# A nanobody at the surface of a PTS EIIA domain

Target, a PTS EIIA type-4 domain-containing protein from Dubosiella newyorkensis: MIGMIITGHAHFGTGMKSALTLLAGELNAIEAIDFEEGCTKTLLEAKIDEKCTKLLEVCDGVLIFCDLLGGTPFQCAALYARGRKDVKVLAGTNLGMLSEANLTRQFIADLDELAKSIETIGKDSVLYFQSKTEGN

Starting nanobody (VHH): QVQLVESGGGLVQAGGSLRLSCAASGFTFEIQQWAWFRRAPGKEREFVAAIGVLSGYTFYTDSVKGRFTISRDHAKNTVSLQMNSLRPEDTAVYYCATAVEYSPDFYWGQGTRVTVSA

A model of the two together, with the target as the first chain:
């Protein structure tokens, strides 16, 4: 099984985890880290390390989902994951990514394969809905 | 009552093909993902293939990539597994499974037997 960490500005982590819990019911091996006002990079890095360490006791790897590409949560996660094979990072997280990852992480043990698949799914879940005039 | 019913199993010679089907009934919530698992004699159940209902994205274990194709029919509430270029090591009981909205648990069928003779 691959563990998940959801982290981002303010309550992105806990808010997205709340939405995912509604969709999937009770969650296992999924953690949230909120980057709130007053939180330092050092504190955030320590929280990432703590959560990853605990998850890796029971998981074969960890996938970290960040809100904004290039934001502080992403920078901290990317630095933590550097040079590691057991931790990978995604940014630009949406609920479609989290939902698919939660279902698939139970079957797919290859962390890189999962991460690449979820990146594609995340891009494909973004749609500008254009309704058409009545006809047909 | 919630049910998953597999069909299409049987005996086939190596190099042959089979198409498995699984029909779901009695679900009140939307199915989010379909999967196929298999259990070979004396072994643990292993993942074969999955398809996400919303995404359409498919996942395969390495040993079946390029030979097996998972697909679904939303209107009929079914999933299929097309198995080509079958090998004796594909011999197993094949199980259909679903992940369903608002539930952490997977639902399982009773399985269909596939035997591939040398």
């Amino acid at each position: 099984m691959i563990g998940m960490i959801i982290t981002g500005h303010a309550h992105f982590g806990t808010g997205m985890k709340s939405a995912l819990t509604l969709l999937a019911g009770e969650l296992n091996a999924i953690e949230a880290i909120d980057f709130e006002e007053g939180c330092t990079k050092t504190l955030l890095e320590a929280k990432i390390d703590e959560k990853c360490t605990k998850l890796l006791e029971v998981c074969d790897g960890v996938l970290i989902f960040c809100d904004l590409l290039g934001g502080t949560p992403f920078q901290c996660a990317a630095l933590y994951a550097r040079g590691r094979k057991d931790v990978k990072v995604l940014a630009g997280t949406n609920l479609g990514m989290l939902s698919e990852a939660n279902l698939t992480r139970q079957f797919i043990a290859d962390l890189d394969e999962l991460a690449k698949s979820i990146e594609t799914i995340g891009k494909d879940s973004v749609l500008y809905f254009q309704s058409k005039t009545e006809g047909n | 009552q919630v049910q998953l019913v597999e069909s299409g199993g049987g005996l086939v010679q190596a190099g042959g093909s089979l198409r498995l089907s699984c029909a779901a009934s009695g679900f009140t919530f939307e199915i989010q993902q379909w999967a196929w698992f298999r259990r070979a004699p004396g072994k643990e159940r292993e993942f074969v293939a999955a398809i996400g209902v919303l995404s359409g994205y498919t996942f395969y274990t390495d040993s079946v990539k390029g030979r097996f194709t998972i697909s679904r029919d939303h209107a009929k509430n079914t999933v299929s597994l097309q198995m080509n270029s079958l090998r004796p090591e594909d011999t197993a009981v094949y199980y259909c499974a679903t992940a369903v909205e608002y539930s952490p648990d997977f639902y399982w069928g009773q399985g269909t037997r596939v035997t591939v003779s040398a």

The site is mostly helical. Target Leu103 and Phe107, with loop residue Ile108, form a hydrophobic patch that meets the nanobody's CDR loops and its framework residues Phe37 and Phe47. CDR2 reaches target Glu100, Thr104, Ser117 and Ile121, while CDR3 extends to target Leu22 and Leu23. Numbering is sequential along each chain and follows no antibody scheme.

All structures and binding outcomes here come from computation, not measurement. Each variant is built on and compared with the template, meaning the best design so far. Substitutions are always in the nanobody.

## CDR2 and the surface around target Glu100

Gly52Leu leaves predicted binding about the same. Glycine only grazes target Glu100, whereas leucine rests against Glu100 and Leu103. Other contacts shift too: nanobody Tyr57 trades target Ser117 for a hydrogen bond to Asp124, and nanobody Tyr102 leaves target Leu22. Gains and losses may cancel, and the starting design remains the template.

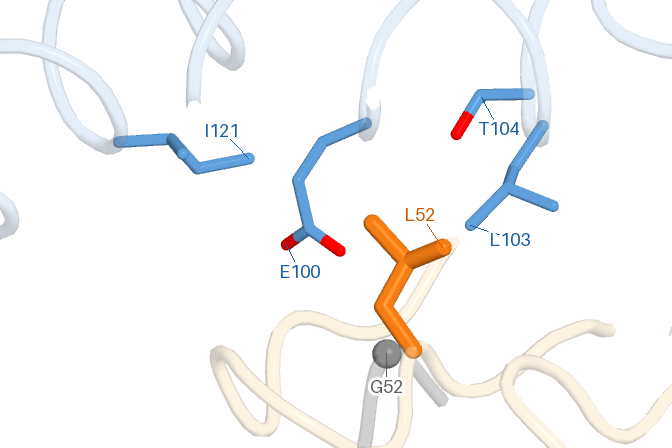
Gly52Leu beside target Glu100, Leu103, Thr104 and Ile121, with the old side chain gray, the new one orange and target residues blue. Dashes in these pictures mark polar contacts in a single prediction; the text counts only contacts that most of the models share.

Gly52Ser also makes no clear difference to the calculation. Serine adds a hydrogen bond to target Glu100, which may only repay the cost of taking both groups away from water. Glycine stays.

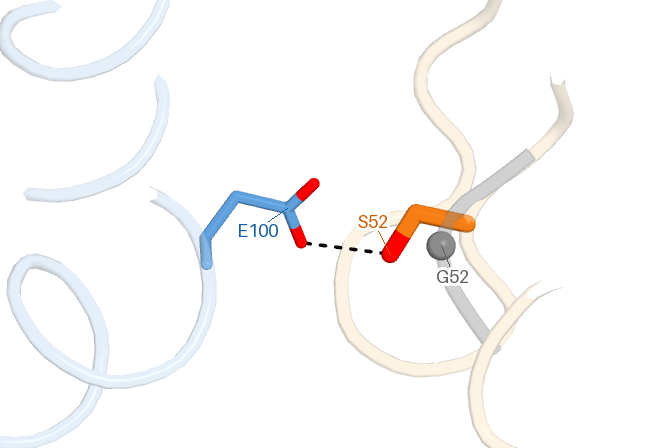
Gly52Ser beside target Glu100.

Ser55Lys is predicted to bind worse. Serine hydrogen-bonds to target Glu100 and lies against Ile121, but with lysine the nanobody cannot be placed reliably. Although a positive charge near glutamate looks attractive, the position may have room only for a short side chain.

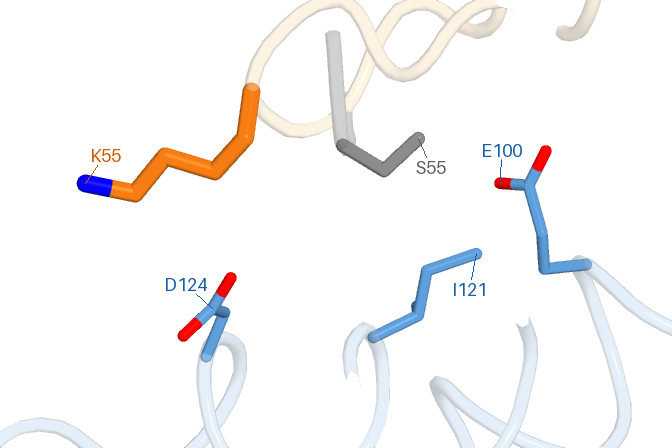
Ser55Lys laid onto the template's pose, near target Glu100, Ile121 and Asp124.

With Phe59Met, the modelled interaction gets weaker. The phenylalanine ring spans target Thr104, Ile108 and Ser117. The variant's binding geometry is uncertain, but flexible methionine is plausibly a poor replacement for that broad, rigid surface.

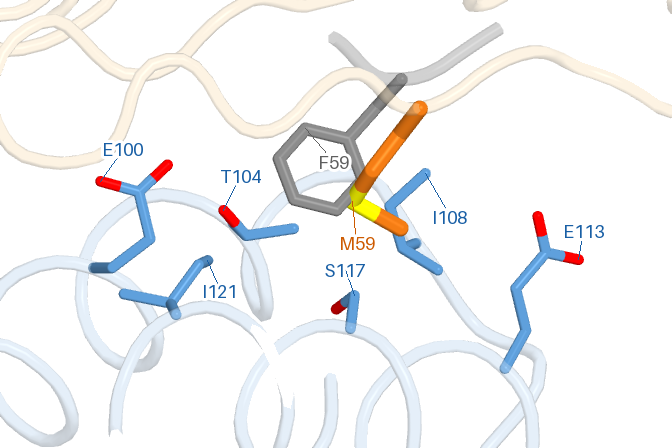
Phe59Met among target residues including Thr104, Ile108 and Ser117.

## CDR3 and the hydrophobic surface

The calculation disfavors Phe106Ala. In the template, this CDR3 ring lies against target Gln106 and Phe107. No dependable complex emerges with alanine, whose methyl group is probably too small to cover the same area.

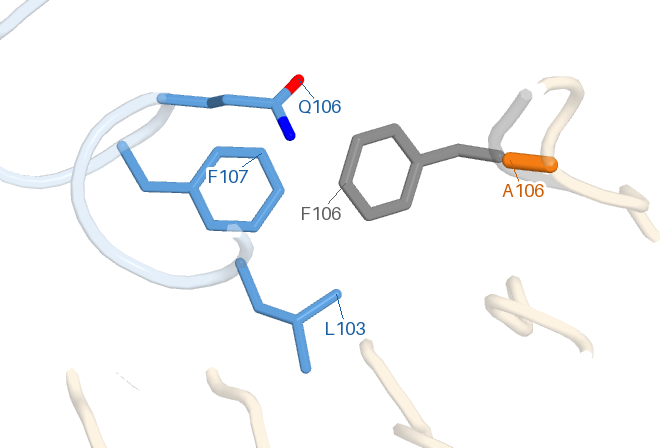
Phe106Ala near target Leu103, Gln106 and Phe107.

Glu101Leu is predicted to bind better and becomes the template. Glutamate hardly reaches target Leu23, while leucine packs against it. The likely benefit is that a nonpolar neighbor now meets a nonpolar side chain in place of a charge that prefers water.

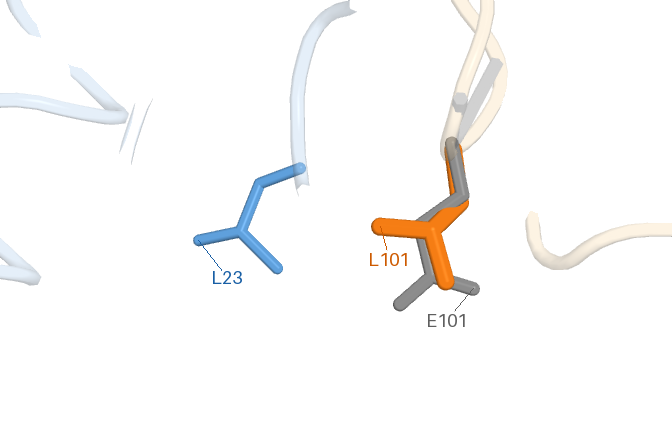
Glu101Leu beside target Leu23.

Ala99Arg strengthens the modelled interaction and is carried forward. Alanine makes marginal contact with target Leu103, and arginine is long enough to lie against it. Charged residues can pack through their hydrocarbon stems, which may be what helps here.

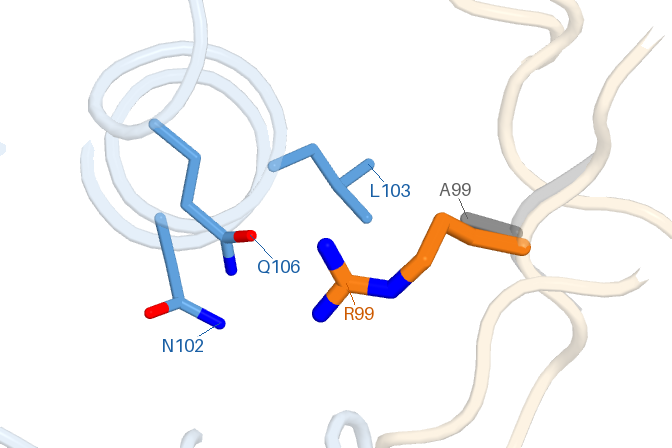
Ala99Arg near target Asn102, Leu103 and Gln106.

## The loops around target Leu103 and Thr104

Phe59Leu, back in CDR2, is predicted to bind far worse. Leucine keeps target Thr104 and Ile108 but loses Ser117. Nanobody Tyr57 moves onto Ser117, giving up target Thr120 and the Asp124 hydrogen bond it makes in this template. Nanobody Gln33 loses its hydrogen bond to target Thr104, though nanobody Arg99 gains one to target Gln106. Together with the methionine result, this suggests that hydrophobicity is insufficient at position 59 and that the ring's shape matters.

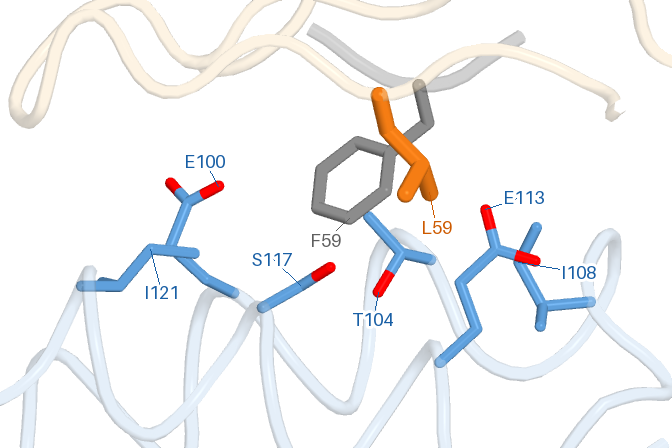
Phe59Leu with nearby target residues, including Thr104, Ile108 and Ser117.

Gln33Ala+Gly52Leu+Arg99Lys is favored by the calculation, and all three substitutions enter the template. In CDR1, Gln33 contacts target Leu103 and Phe107 and hydrogen-bonds to Thr104, whereas alanine merely brushes Phe107. Leu52 packs against target Glu100, and Lys99 retains target Leu103.

Elsewhere, nanobody Gln32 and Ala35 gain contact with target Leu103 and Phe107 respectively. Nanobody Ser55 adds a backbone hydrogen bond to target Glu100, while the salt bridge from framework Lys65 to target Glu113 disappears. A smaller residue 33 may let its neighbors settle closer, but no single substitution can take the credit.

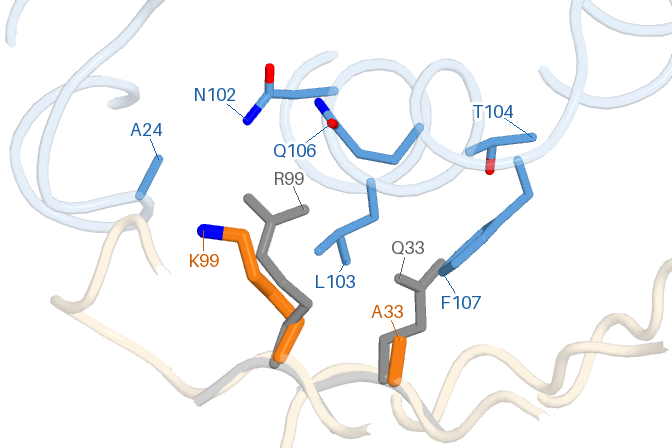
Arg99Lys and Gln33Ala near target residues including Leu103, Thr104 and Phe107.

## CDR1, CDR3 and their surroundings

Glu30Leu weakens the modelled interaction. Neither side chain at this CDR1 position touches the target consistently. Nanobody Gln32 gains a hydrogen bond to target Ser99, and nanobody Ser55 loses its backbone bond to target Glu100. These changes do not clearly explain the result.

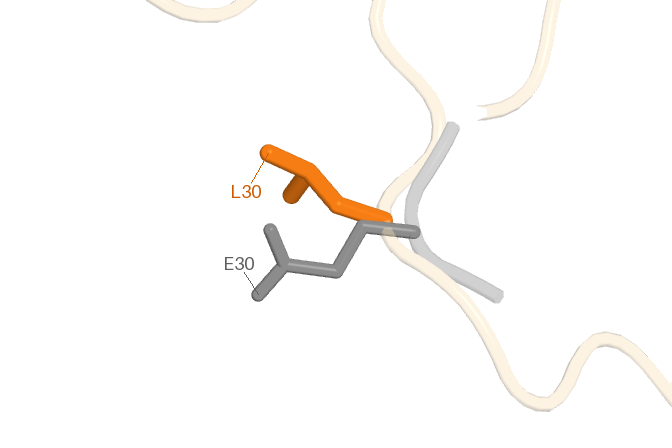
Glu30Leu, with no target residue close enough to draw.

For Phe59Leu+Tyr102Phe+Pro104Leu, predicted binding is far worse. In the template, Phe59 covers target Thr104, Ile108 and Ser117. Tyr102 contacts target Leu22 and Leu23, with a backbone-to-backbone hydrogen bond to the latter, and Pro104 sits against target Gly25 and Glu26. The variant has no trustworthy placement from which to read new contacts. Phe59Leu is a likely contributor, given its earlier effect alone, but the other two cannot be judged separately.

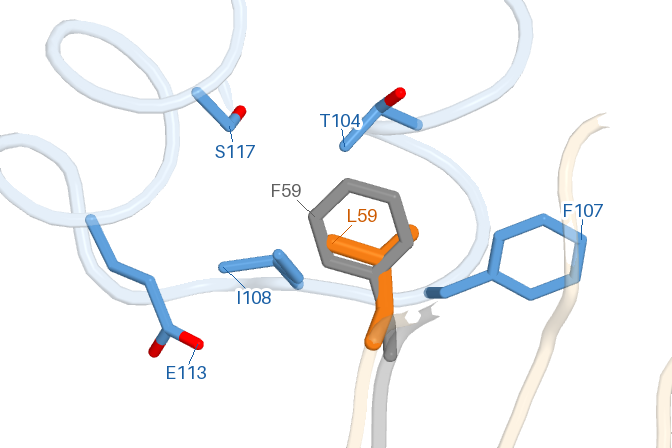
Phe59Leu from the triple variant, near target residues including Thr104, Phe107 and Ile108.

The calculation is essentially indifferent to Asp105Asn, so aspartate stays. Neither residue makes a lasting target contact from this CDR3 position. The backbone bond from nanobody Ser55 to target Glu100 disappears again, suggesting that its loss alone need not be costly.

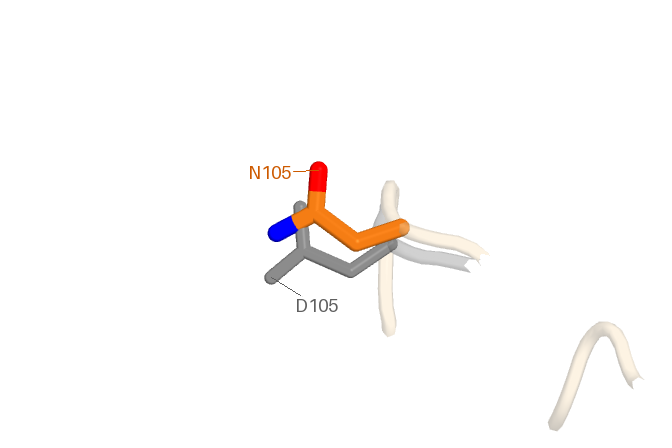
Asp105Asn, with no target residue within drawing range.

Ala33Val is predicted to bind about as well as the template and is not kept. Alanine skims target Phe107, and valine only skims Phe107 and Leu103. Nanobody Leu52 gains target Thr104, and framework Lys65 recovers its salt bridge to target Glu113. Extra contacts evidently do not guarantee a better prediction.

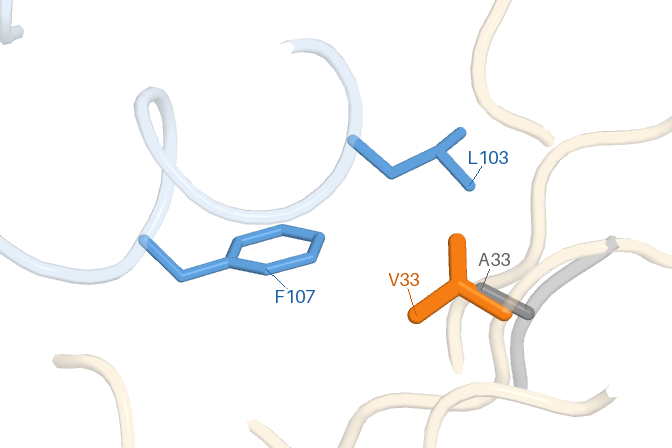
Ala33Val beside target Leu103 and Phe107.

With Pro104Glu, the modelled interaction gets weaker. Proline rests on the target loop at Gly25 and Glu26. Glutamate still touches Glu26 but brings two negative charges together, so repulsion is a likely cause. The nanobody's Ser55 backbone bond is also lost.

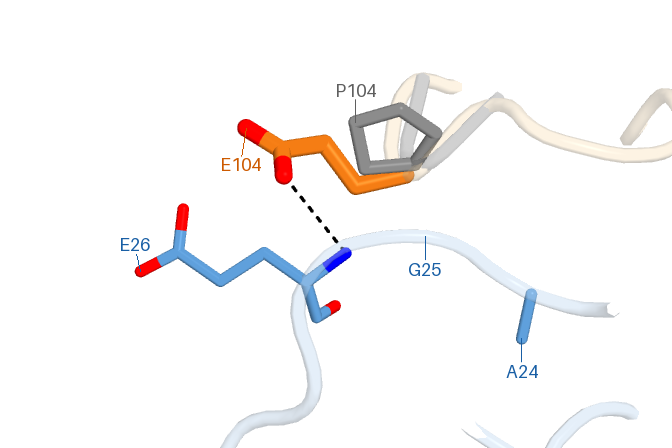
Pro104Glu beside target Ala24, Gly25 and Glu26.

With Gln32Arg, the modelled interaction gets stronger, giving a new template. Glutamine packs against target Leu103. Arginine keeps that contact and adds a hydrogen bond to target Ser99 and a salt bridge to Glu100. Its nonpolar stem and positive tip appear well matched to a spot where hydrophobic and acidic surfaces meet.

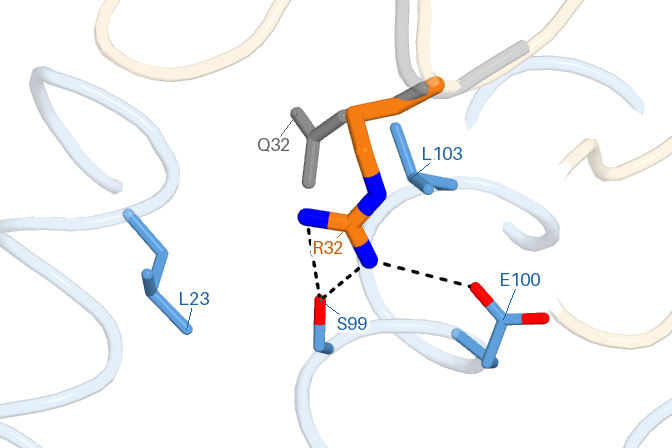
Gln32Arg near target Leu23, Ser99, Glu100 and Leu103.

Lys99Tyr is disfavored by the calculation. Both residues contact target Leu103, and tyrosine adds Gln106, but nanobody Ala33 loses contact with target Phe107. The rigid ring may disturb neighboring packing that a flexible chain accommodates, and losing the positive charge could also matter.

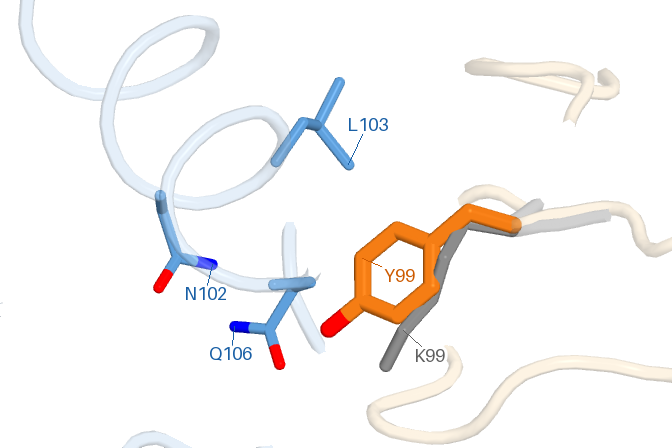
Lys99Tyr near target Asn102, Leu103 and Gln106.

## The whole interface

The best design is Gln32Arg+Gln33Ala+Gly52Leu+Ala99Lys+Glu101Leu relative to the starting nanobody. It is predicted to bind far better than the start, and its interface is modelled with confidence.

Final sequence: QVQLVESGGGLVQAGGSLRLSCAASGFTFEIRAWAWFRRAPGKEREFVAAILVLSGYTFYTDSVKGRFTISRDHAKNTVSLQMNSLRPEDTAVYYCATKVLYSPDFYWGQGTRVTVSA

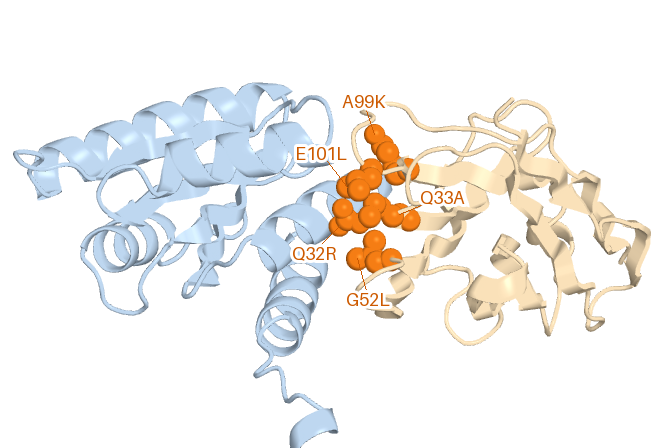
The final complex, with the target pale blue, the nanobody pale orange and side chains that differ from the start as orange spheres.

The predictions favor aromatic coverage of the patch around target Phe107 and Ile108. Nanobody Phe59 and Phe106 supply it, alongside framework Phe37 and Phe47, which are untested. Around this core, the calculation prefers nonpolar leucine at 101 against target Leu23, and a long, flexible, positive residue at 99 against target Leu103. Near target Glu100, it favors arginine at 32 and small, hydrogen-bonding serine at 55. Positions 33 and 52 appear more tolerant, with alanine and leucine favored only as part of a combination.

The changes to avoid, by these predictions, are removing the rings at 59 or 106, placing lysine at 55 or tyrosine at 99, and putting a negative charge at 104 beside target Glu26. Leucine at 30 is also disfavored, although it makes no steady contact with the target.